Nanobody mutations against tetratricopeptide repeat protein 32-like isoform X1

The target is tetratricopeptide repeat protein 32-like isoform X1 from Comatulida, or possibly one domain of it.

Target sequence: MNTDDLYEKAKILSAEGKNQEAQDMYTKTIELILGRLSDGDGSTSRPTRLVGVRNDMLSLAYNNRGHLRYLRVDFDEAVDDYTEAIKINEGLAIAYYNRGQIHYRLARFELGIADFEKCLELQPSFHEAELALKTAKQDKLERDMKTSPGEVVT

Starting nanobody, numbered sequentially along the chain: EVQLVESGGGLVQAGGSLRLSCAASGFSISGGIMYWYRQAPGKEREWVAAISTEGYTDYADSVKGRFTISRDNSKNTVYLQMNSLKPEDTAVYYCNVPAPGPGGRVSDYWGQGTQVTVSS

The predicted pose of the binder on its target:
Amino acid sequence: MNTDDLYEKAKILSAEGKNQEAQDMYTKTIELILGRLSDGDGSTSRPTRLVGVRNDMLSLAYNNRGHLRYLRVDFDEAVDDYTEAIKINEGLAIAYYNRGQIHYRLARFELGIADFEKCLELQPSFHEAELALKTAKQDKLERDMKTSPGEVVT
Amino acid sequence: EVQLVESGGGLVQAGGSLRLSCAASGFSISGGIMYWYRQAPGKEREWVAAISTEGYTDYADSVKGRFTISRDNSKNTVYLQMNSLKPEDTAVYYCNVPAPGPGGRVSDYWGQGTQVTVSS
């Protein structure tokens, strides 16, 4: 069984709404790519550098598992997965958008805004991030006005 | 046309309980994650709890073990059961649902909030 087969099975399971099975299959995909298979007897220096071979798939597998965790409201785990996706591919705009959404939902407006801004820097036509950024900035402004002393309005 | 109306707030002594309700109209809650937030005077709004469409839940650390979010899709209503209340729980409580829309979030729906006051 190879990583391509596991990855495609996970996508099919997710499309069928079998979210836990999809999450488990993405986990297996990630573990296979990272060389964390059972029987670690091949303990030679495994490439810690996943340059060019499966980096795109690994980043997407983390992002997609993060989304399944988000749907289950496993927010901390979802943020961790999106963060791993970003570490592997700093150009994956969707992962910044997805992480920013969780930050926004948890009222972490500064972190959400930063992620939405990075998403738009990478992909200026990302309309969902543009809207999310405007909303998060508005909510932050409203929070700051409620905590701001001394603005005189006549 | 979309409304969220919170109710069930009030004054309660520390250690007491309250059950908040959030009744939705103009849309069905069955398709989305539902959230509770709170905001005390002079403080940032903070997330309290969320419930998935399938009933999985998550909570802020400050309320974990004391608060329970639930949903009743037949009544189009979300609840927050608050037990072992502390003065630190004093806040206006809001429910929230992401608005449905093409290509992602267009806008959120918020209620007006319900006041919870916990006396020592």

All structures and effects on binding here are computed predictions, not measurements.

1. Q: Is Pro98Leu, in the binder's CDR3, bad news for binding? A: Yes, predicted binding suffers badly. Pro98 packs against the target's Arg105, whereas the leucine variant has no reliable pose from which to read contacts. Proline restricts the backbone, so it may hold the loop in a shape that leucine cannot maintain.

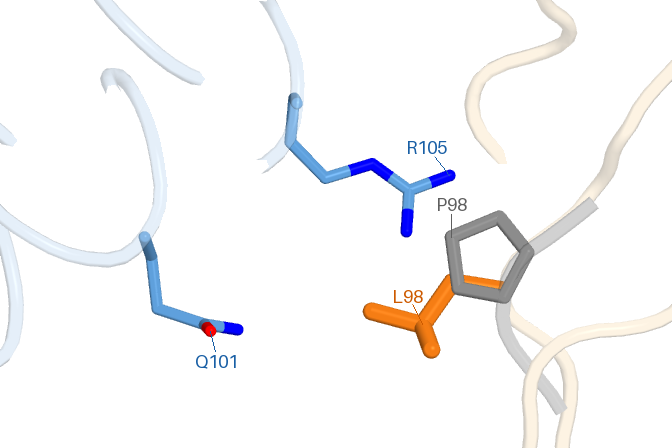
Pro98Leu beside the target's Gln101 and Arg105, with the old side chain in gray, the new one in orange and target residues in blue. Only one of the repeated predictions is pictured each time, with dashes for its possible hydrogen bonds; the text counts only contacts that most of the models share.

2. Q: Would you expect Ser52Arg, in CDR2, to loosen the binder's hold? A: Yes, the modelled hold loosens greatly. Ser52 only grazes the target's Leu71, Arg72 and Val73, and the variant cannot be placed with confidence. A long, positive side chain may crowd this spot or repel Arg72.

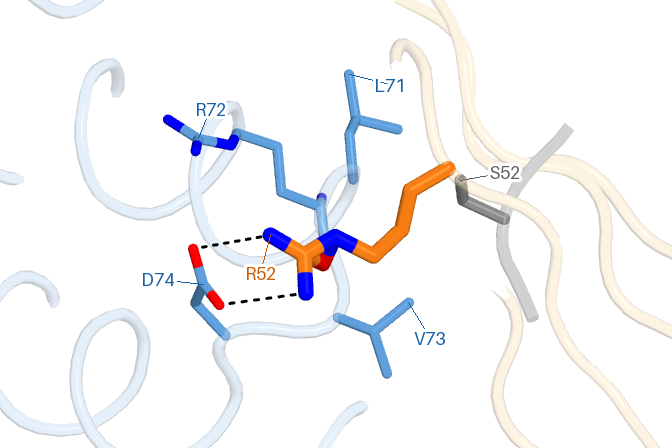
Ser52Arg with the target's Leu71, Arg72, Val73 and Asp74.

3. Q: Does Ile51Thr, in CDR2, hurt or help binding? A: It is predicted to hurt a great deal. Ile51 hardly reaches the target's Val73, and the variant's pose is uncertain, so contacts do not explain the loss. This position usually faces a nanobody's core, where a smaller, polar residue could weaken the loop's support.

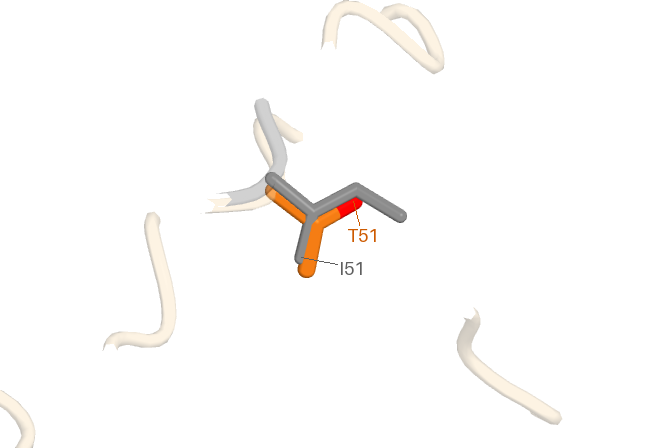
Ile51Thr laid onto the earlier design's pose, with no target residue close enough to draw.

4. Q: Is the interaction likely to be reinforced by Met34Ala, in CDR1? A: Yes, it is predicted to be reinforced. Neither residue makes steady contact with the target, so the effect is presumably indirect. A smaller side chain might let its neighbors, the binder's Ile33 and Tyr35, settle differently against the target. Met34Ala joins the working design.

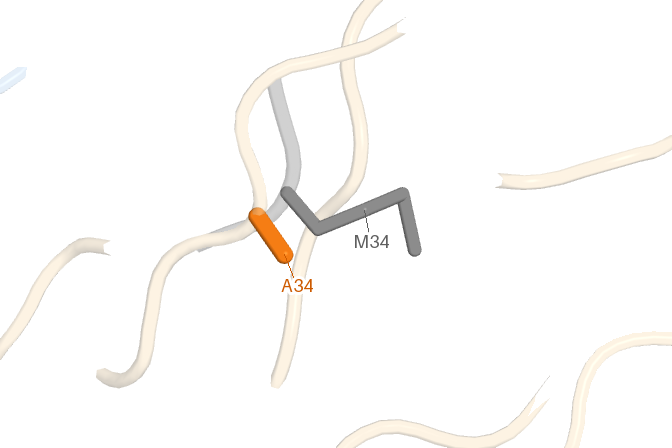
Met34Ala, with no target residue near enough to show.

5. Q: Is Ile33Arg, in CDR1, predicted to strengthen or weaken binding? A: To weaken it sharply. Ile33 rests on the target's Tyr70 and Val73, while the arginine variant finds no dependable pose. A compact hydrocarbon side chain probably suits this hydrophobic patch better than a long, charged one.

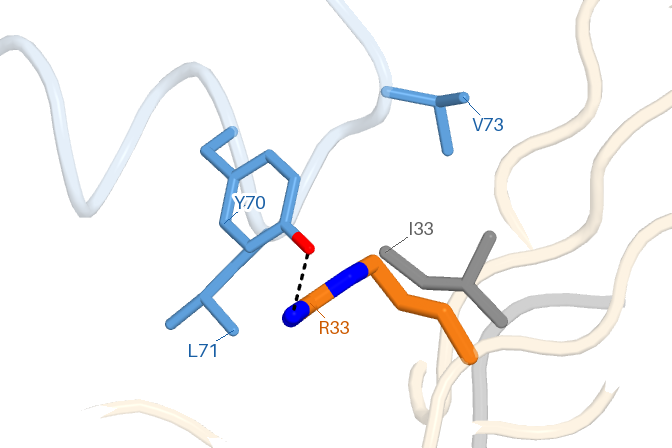
Ile33Arg near the target's Tyr70, Leu71 and Val73.

6. Q: Does Tyr35Glu, in CDR1, sacrifice binding strength? A: Yes, much of the predicted strength is lost. Tyr35 packs against the target's Phe75 and Arg105. Glutamate could in principle pair with that arginine, but no trustworthy pose emerges. The likely cost is the ring, whose broad face suits both aromatic and arginine partners.

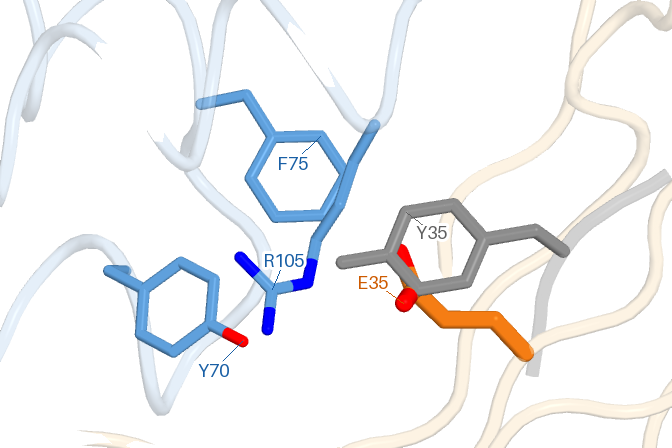
Tyr35Glu with the target's Tyr70, Phe75 and Arg105.

7. Q: Is Tyr56Leu, in CDR2, bad news for binding? A: Yes, very bad news in the prediction. Tyr56 lies against the target's Arg72, and with leucine the binder's placement becomes uncertain. An aromatic ring can attract arginine's positive charge, so hydrophobic bulk alone may be a poor substitute.

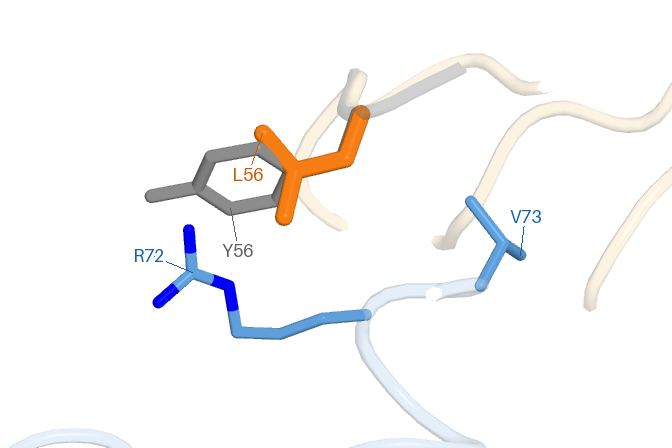
Tyr56Leu laid onto the earlier design's pose, near the target's Arg72 and Val73.

8. Q: Would you expect Ala50Gly, in CDR2, to loosen the hold? A: Yes, the computed hold is far looser. Ala50's methyl group touches the target's Phe75, and the glycine variant yields no reliable pose. Removing the methyl may both leave a gap and make the backbone more flexible.

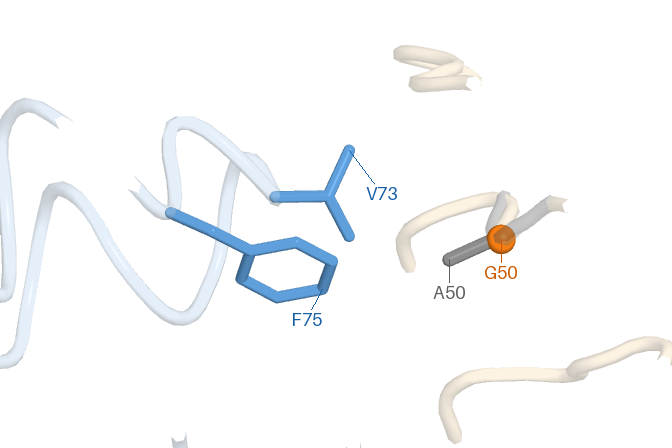
Ala50Gly laid onto the earlier design's pose, near the target's Val73 and Phe75.

9. Q: Does Tyr35Val, in CDR1, hurt or help? A: It hurts predicted binding severely. The tyrosine's packing on the target's Phe75 and Arg105 gives way to an uncertain pose. Valine is uncharged yet fares poorly like glutamate, which suggests that the ring's size and shape matter here.

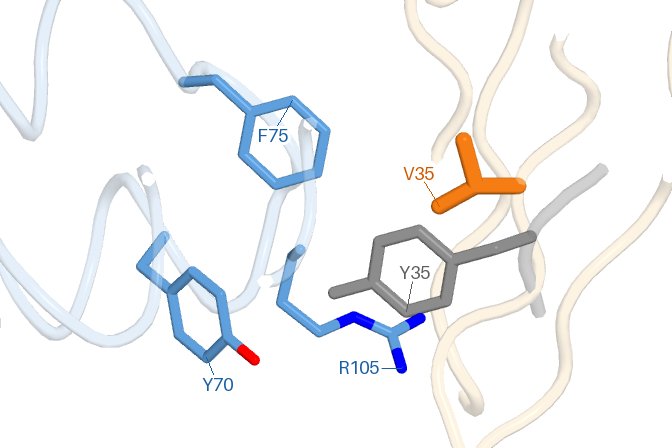
Tyr35Val beside the target's Tyr70, Phe75 and Arg105.

10. Q: Is the interaction likely to be reinforced by Tyr56Glu, in CDR2? A: No, it is predicted to be badly undermined. Tyr56 packs on the target's Arg72, and although glutamate offers the opposite charge, the variant cannot be positioned confidently. Together with the leucine result, this points to a preference for an aromatic face.

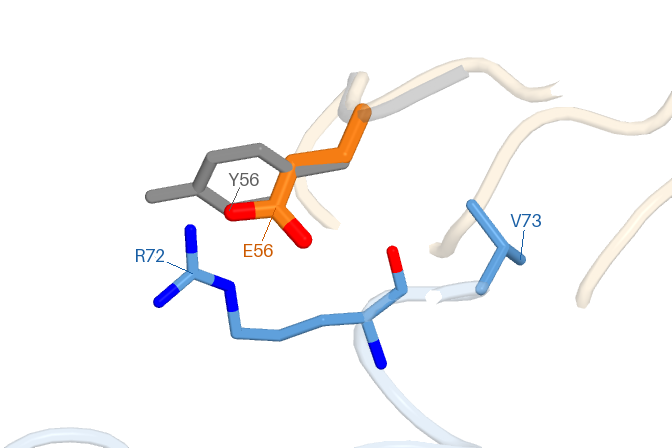
Tyr56Glu laid onto the earlier design's pose, by the target's Arg72 and Val73.

11. Q: Is Val106Ile, in CDR3, predicted to strengthen or weaken binding? A: To strengthen it. The binder's Val106 packs against the target's Ala132, whereas Ile106 just brushes the target's Arg105. So light a contact does not explain the gain, though the change of partner suggests that the loop sits differently. Val106Ile joins Met34Ala in the working design.

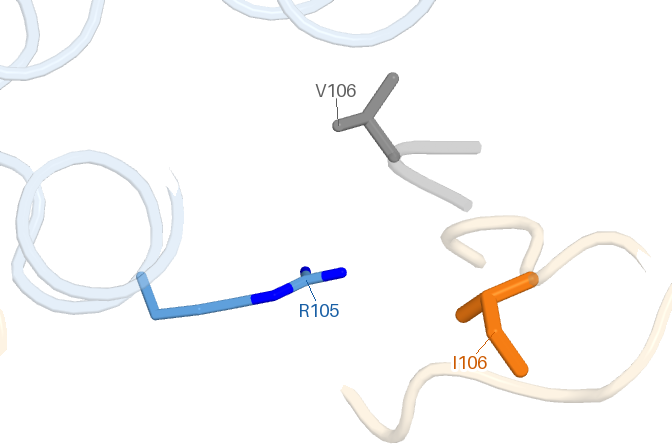
Val106Ile near the target's Arg105, with the old binder laid onto the new pose.

12. Q: Does Ile33Arg sacrifice binding strength in this updated working design? A: Yes, predicted strength falls steeply. This time contacts can be read: arginine keeps isoleucine's packing on the target's Tyr70 and Val73 and adds a hydrogen bond to Tyr70, while the binder's Ala50 gains contact with Val73. These additions do not account for the loss, which may reflect the cost of fitting a flexible, charged group against a hydrophobic patch.

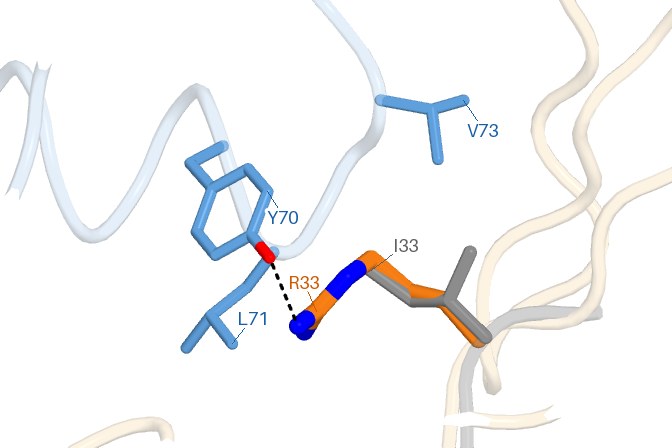
Ile33Arg with the target's Tyr70, Leu71 and Val73.

13. Q: Is Ile33Leu, in CDR1, bad news for binding? A: Yes, modelled binding suffers heavily. Leucine packs on the target's Tyr70 and Val73 just as isoleucine does, so the contacts give no reason. Since both leucine and arginine lose, the position may need isoleucine's particular shape, branched next to the backbone, as well as its hydrophobicity.

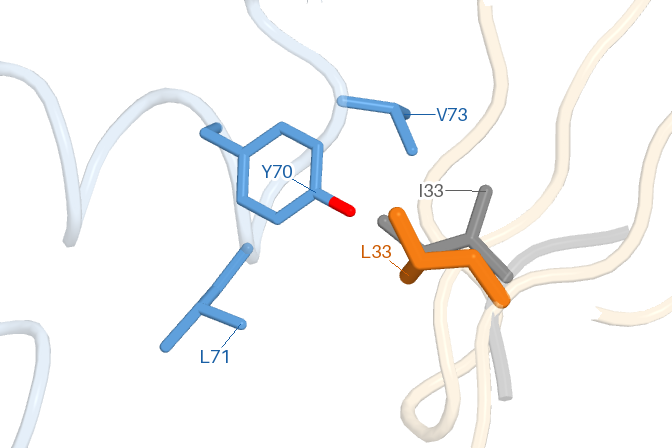
Ile33Leu next to the target's Tyr70, Leu71 and Val73.

14. Q: Would you expect Thr57Pro, in CDR2, to loosen the hold? A: Yes, it is predicted to loosen drastically. Thr57 makes only glancing contact with the target's Val73, and the proline variant has no dependable pose. Proline lacks a backbone hydrogen-bond donor and may distort the strand between the binder's Tyr56 and Asp58, both of which touch the target.

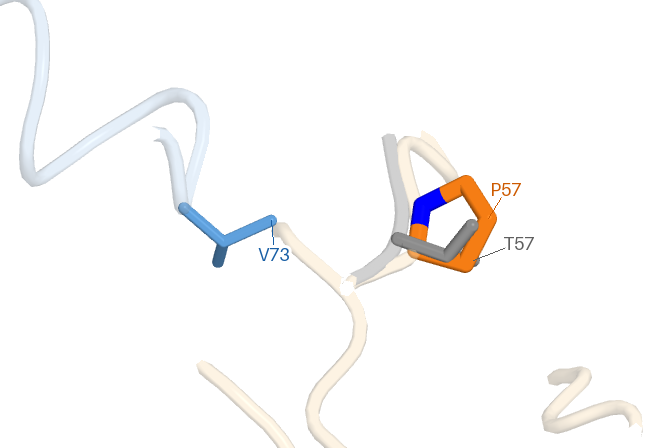
Thr57Pro laid onto the earlier design's pose, near the target's Val73.

15. Q: Does Tyr35Asp, in CDR1, hurt or help? A: It hurts predicted binding. Aspartate keeps tyrosine's packing on the target's Arg105 and adds a salt bridge to it. That arginine also gains contact with the binder's Ile33, but loses its packing with Pro98 and its salt bridge with Asp108. Elsewhere, the binder's Arg45 and Ala50 pick up the target's Phe109 and Val73, respectively. One salt bridge thus seems to replace another, without making up for the missing ring.

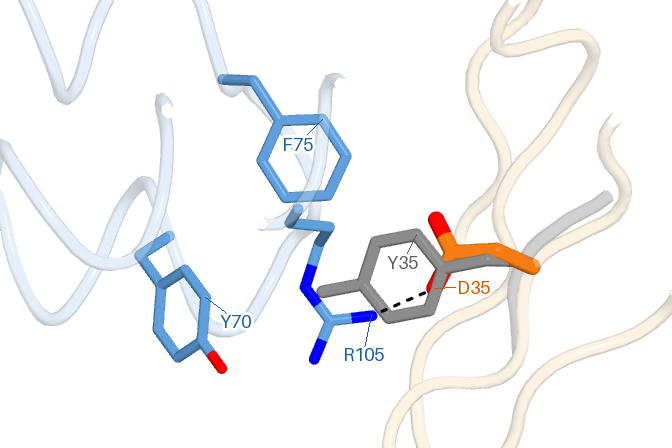
Tyr35Asp among the target's Tyr70, Phe75 and Arg105.

16. Q: Is the interaction likely to be reinforced by Ile106Gln, in CDR3? A: No, the prediction leaves it about as it is. Ile106 only skims the target's Arg105, and glutamine makes no steady contact. A polar residue doing as well suggests that the gain in step 11 owes little to hydrophobic packing. The working design keeps isoleucine.

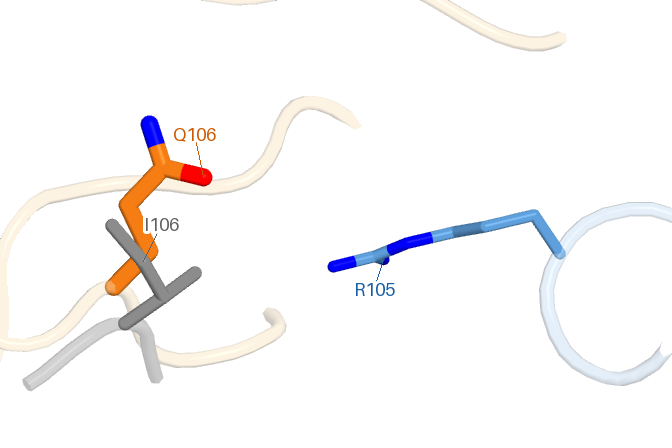
Ile106Gln near the target's Arg105.

17. Q: Is Asp58Asn, in CDR2, predicted to strengthen or weaken binding? A: To strengthen it. Asp58 packs on the target's Val73 and Phe75. Asparagine no longer packs on Phe75, but keeps Val73 and forms a hydrogen bond to its backbone, while the binder's Ala50 also gains contact with Val73. The amide can donate a hydrogen bond, which aspartate cannot, and shedding a negative charge near the target's Asp74 may also help. Asp58Asn enters the working design.

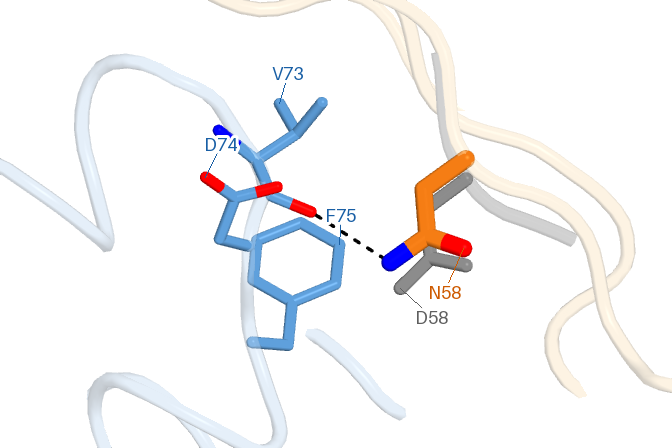
Asp58Asn with the target's Val73, Asp74 and Phe75.

18. Q: Does Ser107Lys, in CDR3, sacrifice binding strength? A: No, predicted strength is about the same. The binder's Ser107 forms a hydrogen bond with the target's Asp139, whereas lysine, despite its complementary charge, makes no lasting contact. That bond therefore appears dispensable. The working design keeps serine.

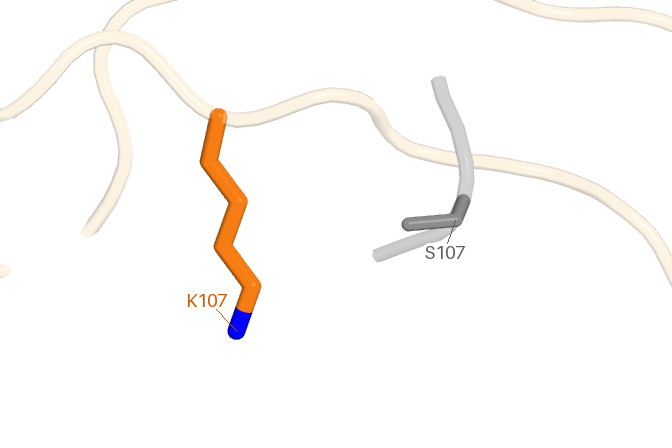
Ser107Lys with the old binder laid onto the new pose and no target residue close enough to draw.

The best design carries Met34Ala, Asp58Asn and Val106Ile. It has a confidently modelled interface and is predicted to bind far better than the starting nanobody.

Final sequence: EVQLVESGGGLVQAGGSLRLSCAASGFSISGGIAYWYRQAPGKEREWVAAISTEGYTNYADSVKGRFTISRDNSKNTVYLQMNSLKPEDTAVYYCNVPAPGPGGRISDYWGQGTQVTVSS

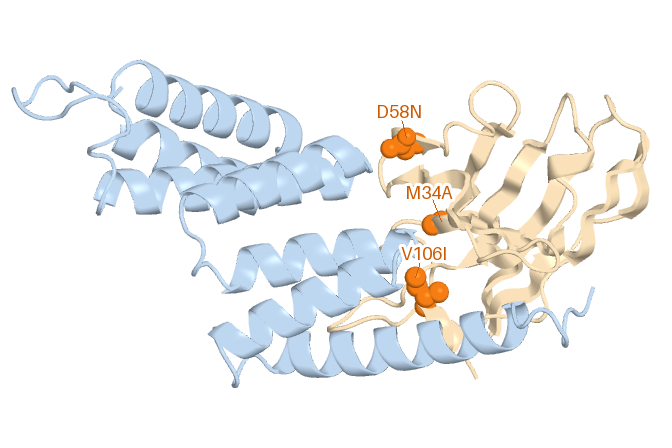
The whole final complex, with the target in pale blue, the binder in pale orange and the side chains that differ from the start as orange spheres.

The predictions favor a binder that covers two neighboring parts of this target. At the stretch from the target's Tyr70 to Phe75, they favor close-fitting, uncharged binder residues: isoleucine at 33 against Tyr70 and Val73, alanine at 50 against Val73 and Phe75, a small serine at 52 and an aromatic ring at 56 against Arg72, and asparagine at 58 bonding to the backbone of Val73. At the target's Arg105, they favor proline at 98 and tyrosine at 35, whose ring also reaches Phe75.

The binder's framework contributes too, although no step tests it. Tyr37 forms a hydrogen bond to the backbone of the target's Arg105, Trp47 packs on the target's Phe75 and Leu106, and Glu44 forms a salt bridge with the target's Arg143.

Binder positions with little direct contact also matter: the predictions prefer alanine to methionine at 34 and isoleucine to threonine at 51. Positions 106 and 107 are more tolerant, accepting glutamine and lysine respectively, even though the final model shows Ile106 packing on the target's Tyr104 and Arg105 and making a backbone hydrogen bond to Tyr104. The predictions argue against trading the rings at 35 and 56 for acids or aliphatic side chains, and against arginine at 33 or 52, leucine at 33 or 98, glycine at 50 and proline at 57.